# A Minibinder Against a Pandoraea Stress Responsive A/B Barrel Domain

The target is a stress responsive A/B barrel domain from Pandoraea, and the binder has 71 residues.

Target sequence: MNTTPLADAAHAAEPADSAEPTVAERLARRCAHMGDRAFTAREYGSAPIRHIVLLRFADGVPTEKRDQMIERFLRLKDDCRRDGRPYIRSIEYGRQESGEGNAYGFEHAFVVTFDSEGDRNYYTGEPIVRDATCFDPVHHAFKAAIGPMLAPNGVLVFDFFPGAQ

Starting design: METIKKSVKFDEDDNATQTLFLDTGDEIELYYEEIDGIYVLEGYEQVKLVNLNDSQVKEVVEAELASNGII

The two are predicted to dock like this:
Amino acid sequence: MNTTPLADAAHAAEPADSAEPTVAERLARRCAHMGDRAFTAREYGSAPIRHIVLLRFADGVPTEKRDQMIERFLRLKDDCRRDGRPYIRSIEYGRQESGEGNAYGFEHAFVVTFDSEGDRNYYTGEPIVRDATCFDPVHHAFKAAIGPMLAPNGVLVFDFFPGAQ
Amino acid sequence: METIKKSVKFDEDDNATQTLFLDTGDEIELYYEEIDGIYVLEGYEQVKLVNLNDSQVKEVVEAELASNGII
Repeated sequence: MNTTPLADAAHAAEPADSAEPTVAERLARRCAHMGDRAFTAREYGSAPIRHIVLLRFADGVPTEKRDQMIERFLRLKDDCRRDGRPYIRSIEYGRQESGEGNAYGFEHAFVVTFDSEGDRNYYTGEPIVRDATCFDPVHHAFKAAIGPMLAPNGVLVFDFFPGAQ
Repeated sequence: METIKKSVKFDEDDNATQTLFLDTGDEIELYYEEIDGIYVLEGYEQVKLVNLNDSQVKEVVEAELASNGII
């Protein structure tokens, strides 16, 4: 009784009916159900949450401009406010220091820590939070400042709850 | 139709010209004015002759602007 292992077929299962929703799909549905105000409420959801951002700049962006954008990102800790007060717990920054060769060209990392999911949702805003009174205008303006300077696929985002099971 | 490379240049007033290099061979320049620390799109044009039409160029520019909101 001899069987040959099935070769990896290029065919994948139908995704829509058999797949778990992505995080983005779950959050979008949750926001649609709750409304933007509730979804961005300071007390909403689990805490703390880490928001990791990796960046690659486009060709030709001078070092001075890169440094200005990095500094502006770090200043969001103080410049981003709700009800006149800063709400971001911390922003940690570092340059790429891995020698393993799997960096995909990313040279800069930021870890933004929020006290709640609601604060994270207020910060990130679009595409999920569409009501401009329910997202951070300072962070929104920062996106418009740095966006043109980023390489294609020059942003990677990863959010997680530290210590969650 | 994918952007495979971007470059950007800044003039002495800090206005920016971004060039999108497409897998089709087309090149599109986007012109930004710097206003109060943000870049506002003022115009764009296809600067290398290939086969994109005006509607396709507009779609590429709109996709670029939308990608700026993902940070």

The binder's first strand runs along the target loop from D59 to P62. Its fourth strand rests on the target helix around A144, and its C-terminus reaches the target's L150 and V155.

All structures and effects here come from computation, not experiment. Each mutant is compared with the reference, the best design so far, and its substitutions are kept only if it improves on it.

## F10->E, D14->F and I71->V

Binder F10 packs against the target's V61, P62, K65 and M149, D14 pairs with target K65, and I71 touches target L150 and V155. The predicted verdict is a large loss. No reliable pose emerges, perhaps because both a nonpolar contact and a charge pair are removed.

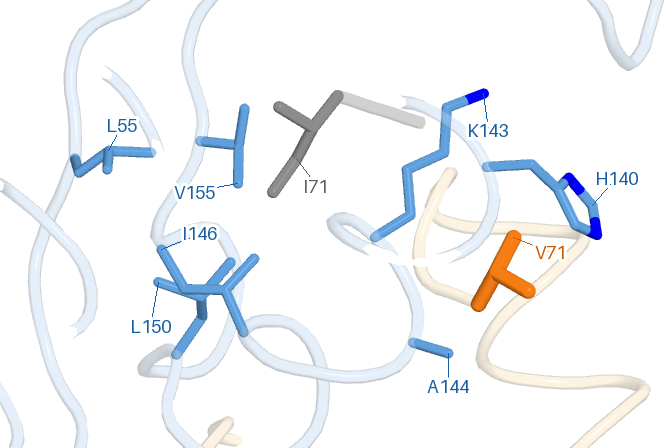
I71->V, overlaid on the reference pose, with the old side chain gray, the new one orange and target residues, including L150 and V155, blue. The close-ups each come from a single predicted structure, whose polar contacts are dashed; the text goes by what most predictions agree on, which may be fewer bonds.

## T3->V, I70->V and I71->A

Binder T3 grazes target P152, I70 grazes target V155 and V157, and I71 lies against target L150 and V155. Relative to the reference, the predicted interaction is about as strong. V70 packs on target V155, while A71 meets target F142 and hydrogen-bonds through its backbone to target Y123. The tail seems able to resettle.

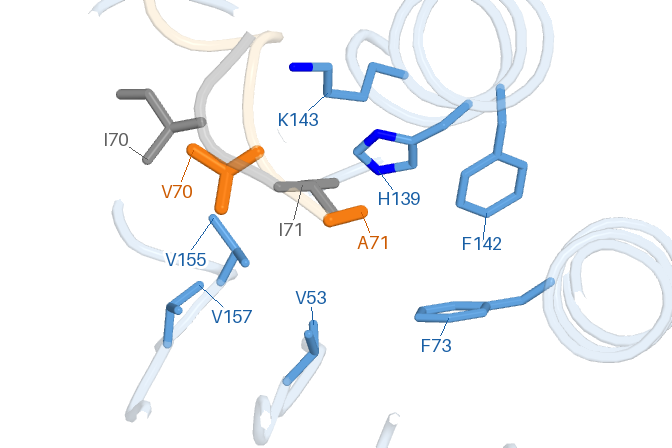
I71->A and I70->V near the target's F142, V155 and V157.

## F10->Q

The binder's F10 ring sits among the target's V61, P62, K65 and M149. With glutamine in its place, predicted binding falls. Q10 only brushes the last three, and binder D14 loses its salt bridge to target K65. A flexible amide probably covers this largely nonpolar patch less well than a ring.

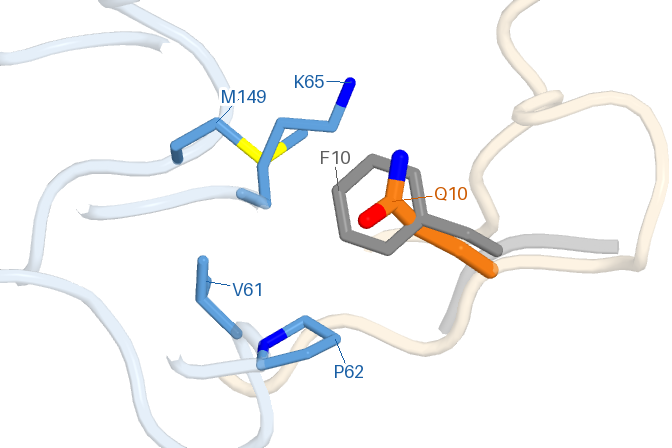
F10->Q beside the target's V61, P62, K65 and M149.

## S7->P, V8->I and E64->K

Binder S7 touches target D59, V8 forms a backbone hydrogen bond with that residue, and E64 skims target G147. Carrying these substitutions, the modelled complex appears far less stable, with no dependable pose. Proline may distort the strand beside that bond, though its effect is not isolated.

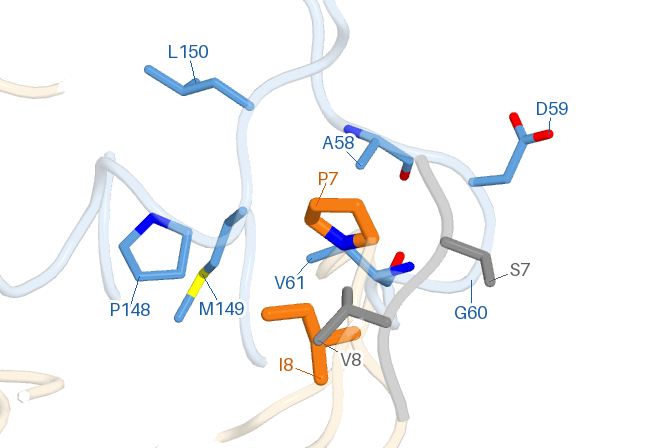
V8->I and S7->P, overlaid on the reference pose, near target D59 and V61.

## D14->L, Q18->R and G37->R

Binder D14 pairs with target K65, Q18 hydrogen-bonds to the backbone of target P148, and the G37 backbone bonds to target R72. Following these changes, the binder is expected to bind far less tightly. Its placement is uncertain. Losing an acid and adding two arginines may suit a surface bearing lysine and arginine poorly.

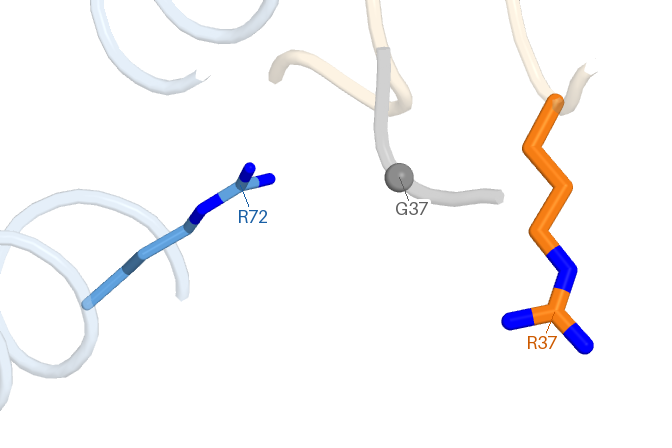
G37->R, overlaid on the reference pose, beside target R72.

## Y39->L

Binder Y39 rests on the target's A145 and M149. The computed verdict is neutral. L39 packs on target P148 instead, suggesting that an aliphatic side chain can replace the ring along this nonpolar stretch.

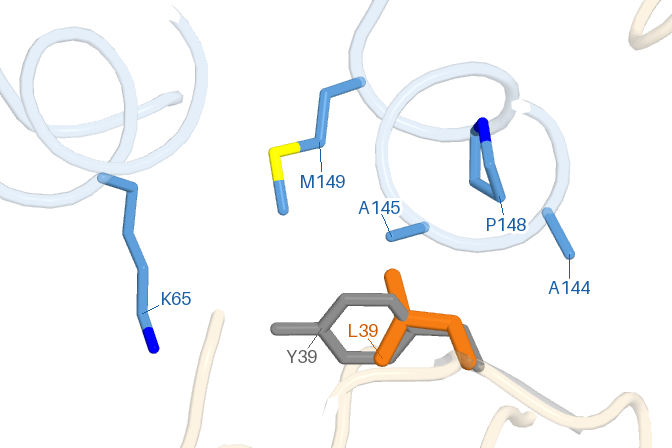
Y39->L near the target's A145, P148 and M149.

## I38->V

Binder I38 covers the target's A141 and A144. Valine leaves the predicted interaction essentially unchanged. V38 reaches both alanines, so isoleucine's extra carbon appears dispensable on this helix face.

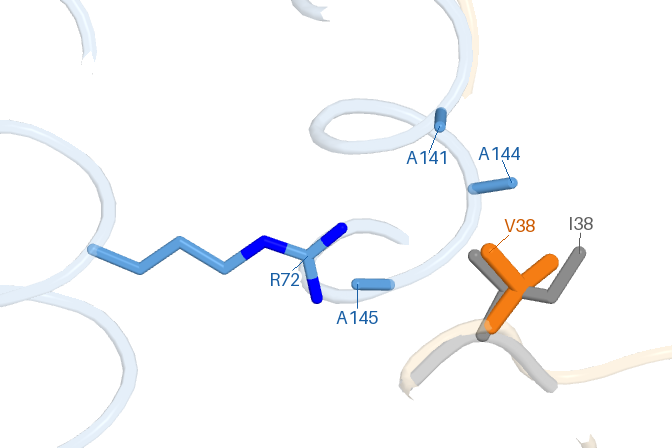
I38->V against the target's A141 and A144.

## K5->V, F10->N and Y39->L

Binder K5 forms a salt bridge with target D59, F10 fills the patch by target P62, and Y39 meets target A145 and M149. With all three replaced, predicted binding drops steeply, and no convincing pose remains. Since L39 is tolerated alone, suspicion falls on the other two, especially the polar residue at position 10.

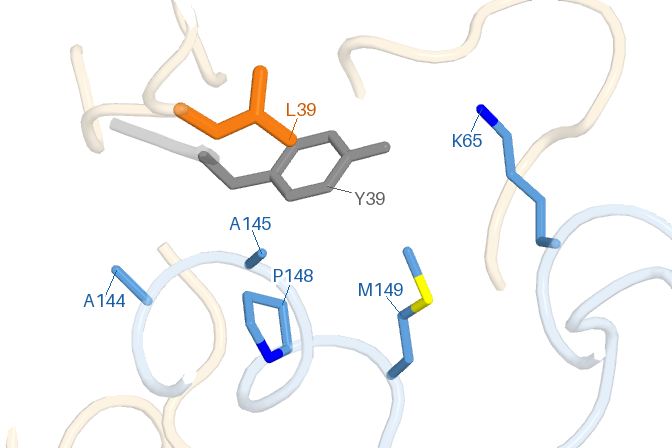
Y39->L, overlaid on the reference pose, near target A145 and M149.

## K5->Y, V8->Q and I71->W

Binder K5 and V8 both engage target D59, V8 also packs on target V61, and I71 contacts target L150 and V155. The modelled complex appears much less stable and has no trustworthy pose. Glutamine may be too polar beside the target's valine, or tryptophan too large for the tail's site.

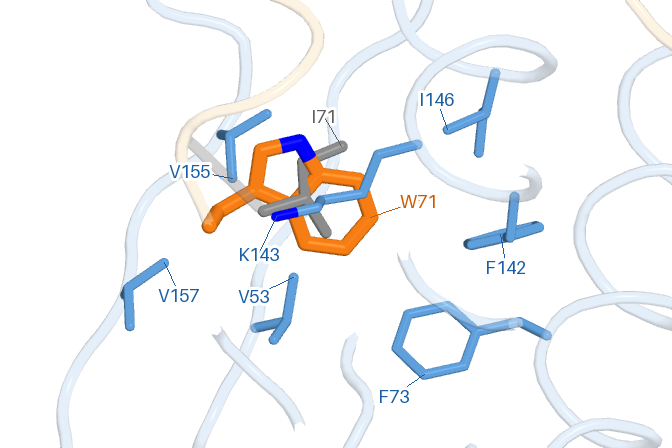
I71->W near the target's V53, F73, F142 and V155.

## T3->F

Binder T3 makes only glancing contact with target P152. With phenylalanine there, the binder is expected to hold less tightly. F3 does pack on that proline, so the contacts do not explain the decline.

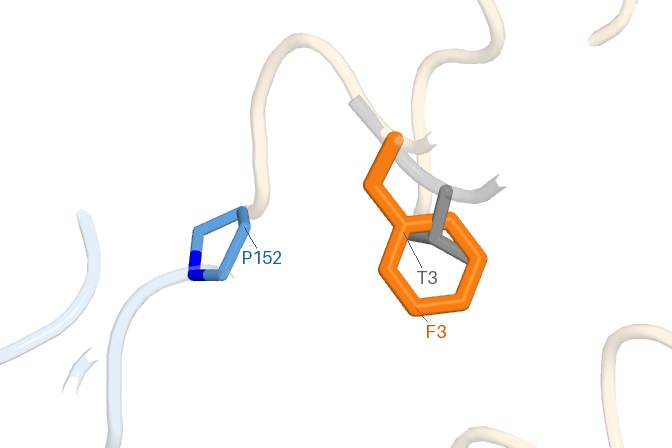
T3->F beside target P152.

## K6->H, G37->I and G69->W

Binder K6 hydrogen-bonds to the backbones of target D59 and L150. The backbones of binder G37 and G69 bond to target R72 and K143, respectively. The predicted verdict is a heavy loss, without a credible pose. Histidine lacks lysine's reach, and bulky replacements for glycine may crowd the interface.

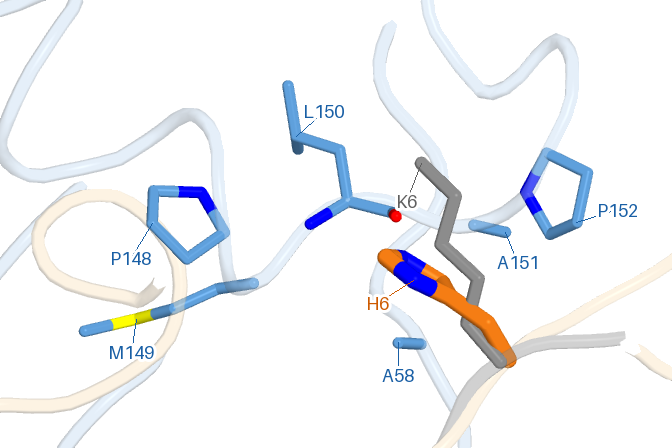
K6->H, overlaid on the reference pose, near target L150 and P152.

## F10->Y, G69->Q and I71->N

Binder F10 contacts the patch including target V61 and M149, G69 bonds to target K143, and I71 touches target L150 and V155. Relative to the reference, the predicted interaction is weaker. Q69 keeps its bond, but Y10 loses V61 and M149, N71 loses L150, and binder K6 no longer bonds to L150. Added polarity at nonpolar sites is a plausible cause.

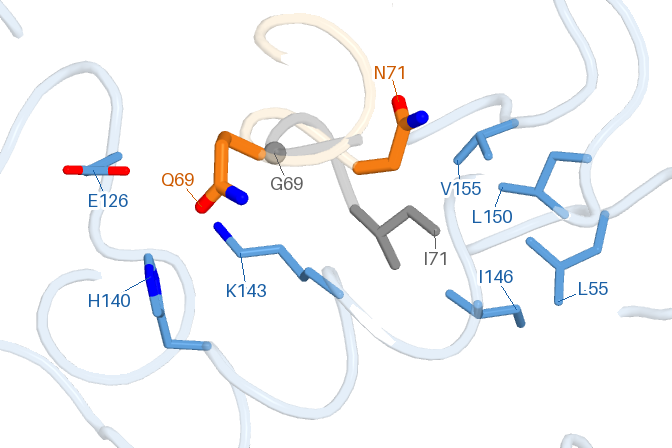
I71->N and G69->Q near the target's K143, L150 and V155.

## K6->E, D14->E and Q18->W

Binder K6 and Q18 hydrogen-bond to the target backbone at L150 and P148, respectively, while D14 pairs with target K65. With these substitutions, predicted binding falls sharply, and the pose is unresolved. One possible reason is that glutamate at position 6 cannot donate a side-chain hydrogen bond to a backbone carbonyl.

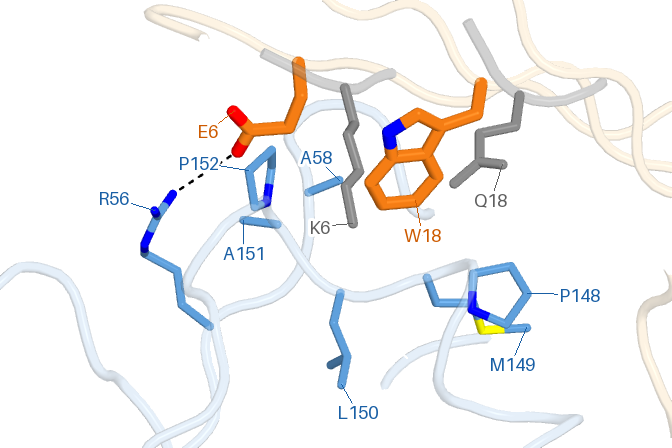
K6->E and Q18->W near the target's P148 and L150.

## T3->L, Q18->E and I38->L

Binder T3 brushes target P152, Q18 bonds to target P148, and I38 spans target A141 and A144. The modelled complex appears far less stable. L3 packs on P152, E18 loses the hydrogen bond, and L38 retains only A141. Binder K6 gains bonds to the target's G147 and P148 backbone, but an acid near those carbonyls may be costly.

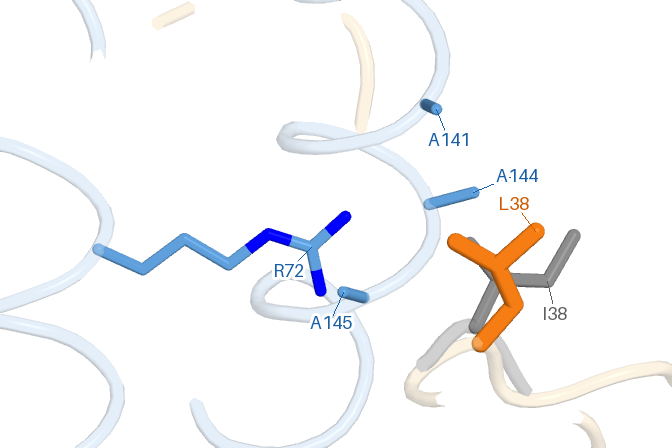
I38->L beside the target's A141 and A144.

## K6->Y, Y32->F and G69->K

Binder K6 bonds to target D59 and L150, Y32 packs on target P148, and G69 bonds to target K143. Following these changes, much looser binding is expected, and no clear pose is found. Tyrosine may fit the lysine's site badly, while K69 could be repelled by target K143.

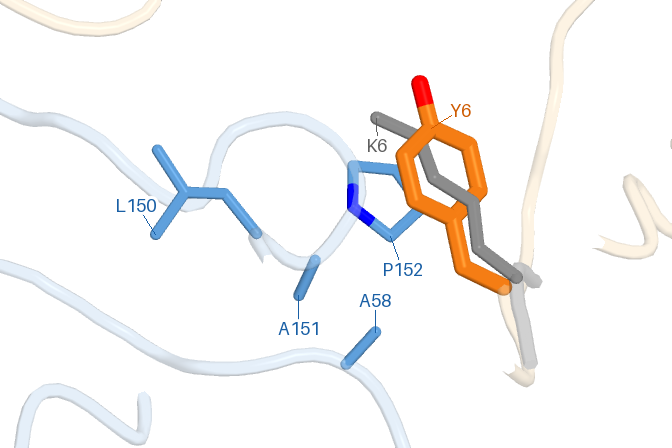
K6->Y near the target's A58, L150 and P152.

## E45->K, N68->Y and G69->Q

Binder E45 has no persistent target contact, N68 touches target G147, and G69 bonds to target K143. The predicted verdict is a gain, and this mutant becomes the reference.

Y68 covers target G147 and P148, Q69 keeps its backbone bond while reaching target E126, and binder I71 adds target I146. K45 still makes no steady contact. An aromatic ring suits an exposed glycine and proline, but no substitution can be credited individually.

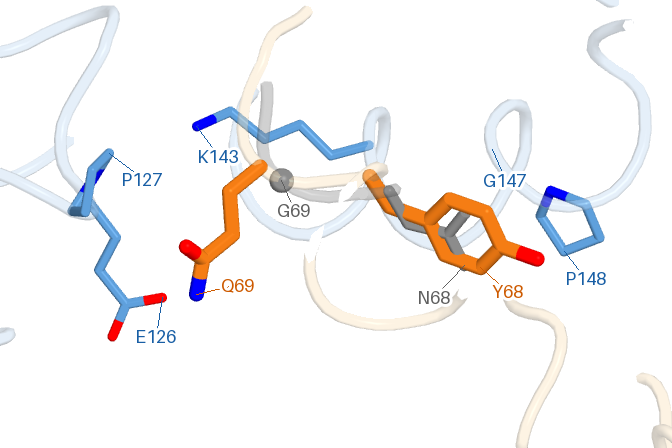
N68->Y and G69->Q near the target's E126, K143, G147 and P148.

## Q18->V

Binder Q18 hydrogen-bonds to the backbone of target P148. Relative to the new reference, valine makes the predicted interaction stronger, and it is carried forward.

V18 hardly touches P148, and binder K5 loses its salt bridge, but binder K6 gains contact with target A58 and a bond to the target's G147 backbone. A small, uncharged neighbour may give the lysine room. The same K6 contacts appear in the much poorer mutant containing E18, so they cannot be the whole explanation.

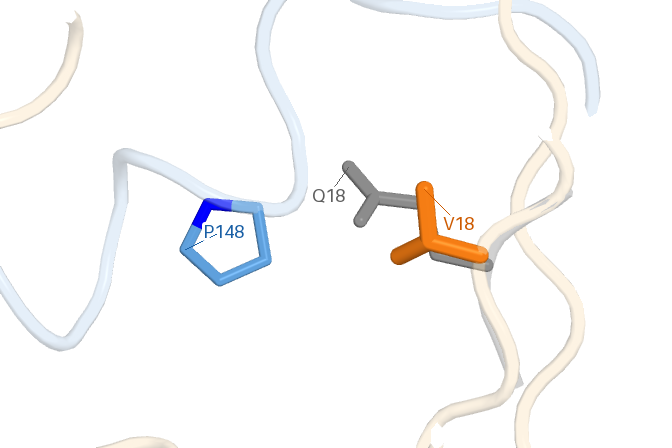
Q18->V beside target P148.

## I4->L, K5->R and E64->P

In the reference, binder I4, K5 and E64 lightly touch target P152, D59 and G147, respectively. With all three replaced, predicted binding falls steeply. R5 restores a salt bridge to D59, L4 changes little, and P64 loses contact. Proline may disturb the binder helix carrying Y68 and Q69.

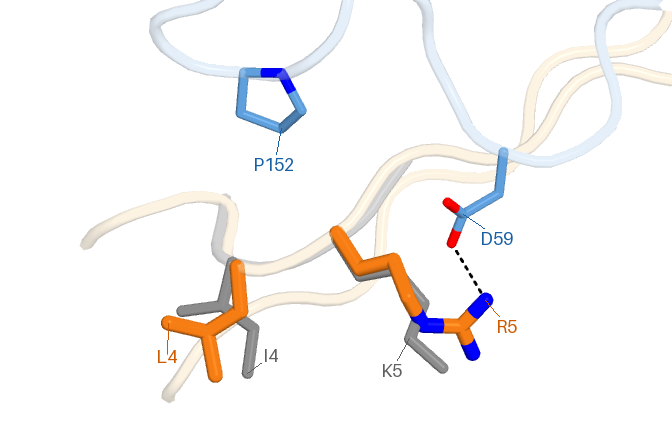
K5->R and I4->L near the target's D59 and P152.

## What the target asks of a binder

The best design carries Q18->V, E45->K, N68->Y and G69->Q. It is predicted to bind far better than the starting design, with a confidently modelled interface.

Final design: METIKKSVKFDEDDNATVTLFLDTGDEIELYYEEIDGIYVLEGYKQVKLVNLNDSQVKEVVEAELASYQII

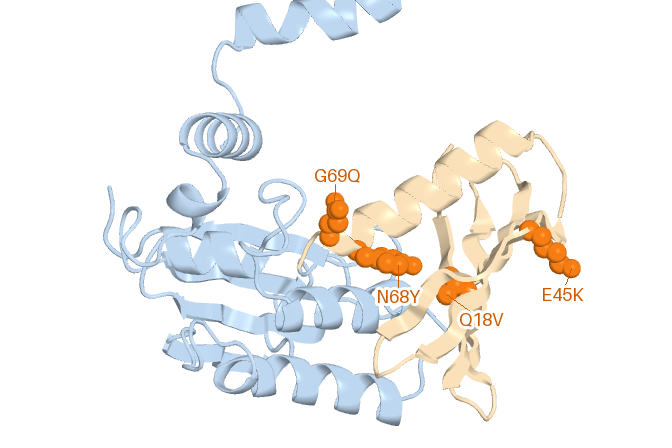
The final complex, with the target pale blue, the binder pale orange and the changed side chains as orange spheres.

The predictions favor a first strand whose K6 and V8 pair with the backbone of target D59, with the lysine also bonding to the target backbone at G147, P148 and L150. Binder position 10 prefers phenylalanine against target P62 and M149, beside D14 paired with target K65. Valine outperforms glutamine at position 18.

Along the target helix, binder position 38 accepts isoleucine or valine, and position 39 tyrosine or leucine. Y68 and Q69 are favored as part of a group with K45. Binder I71 settles among nonpolar target residues including F73, F142 and V155, although alanine is tolerated in one combination.

The predictions argue against glutamine at binder position 10 and phenylalanine at position 3. More tentatively, since these occur only in combinations, they discourage replacing K6, D14 or G37, and placing proline in the binder's contacting strand or helix.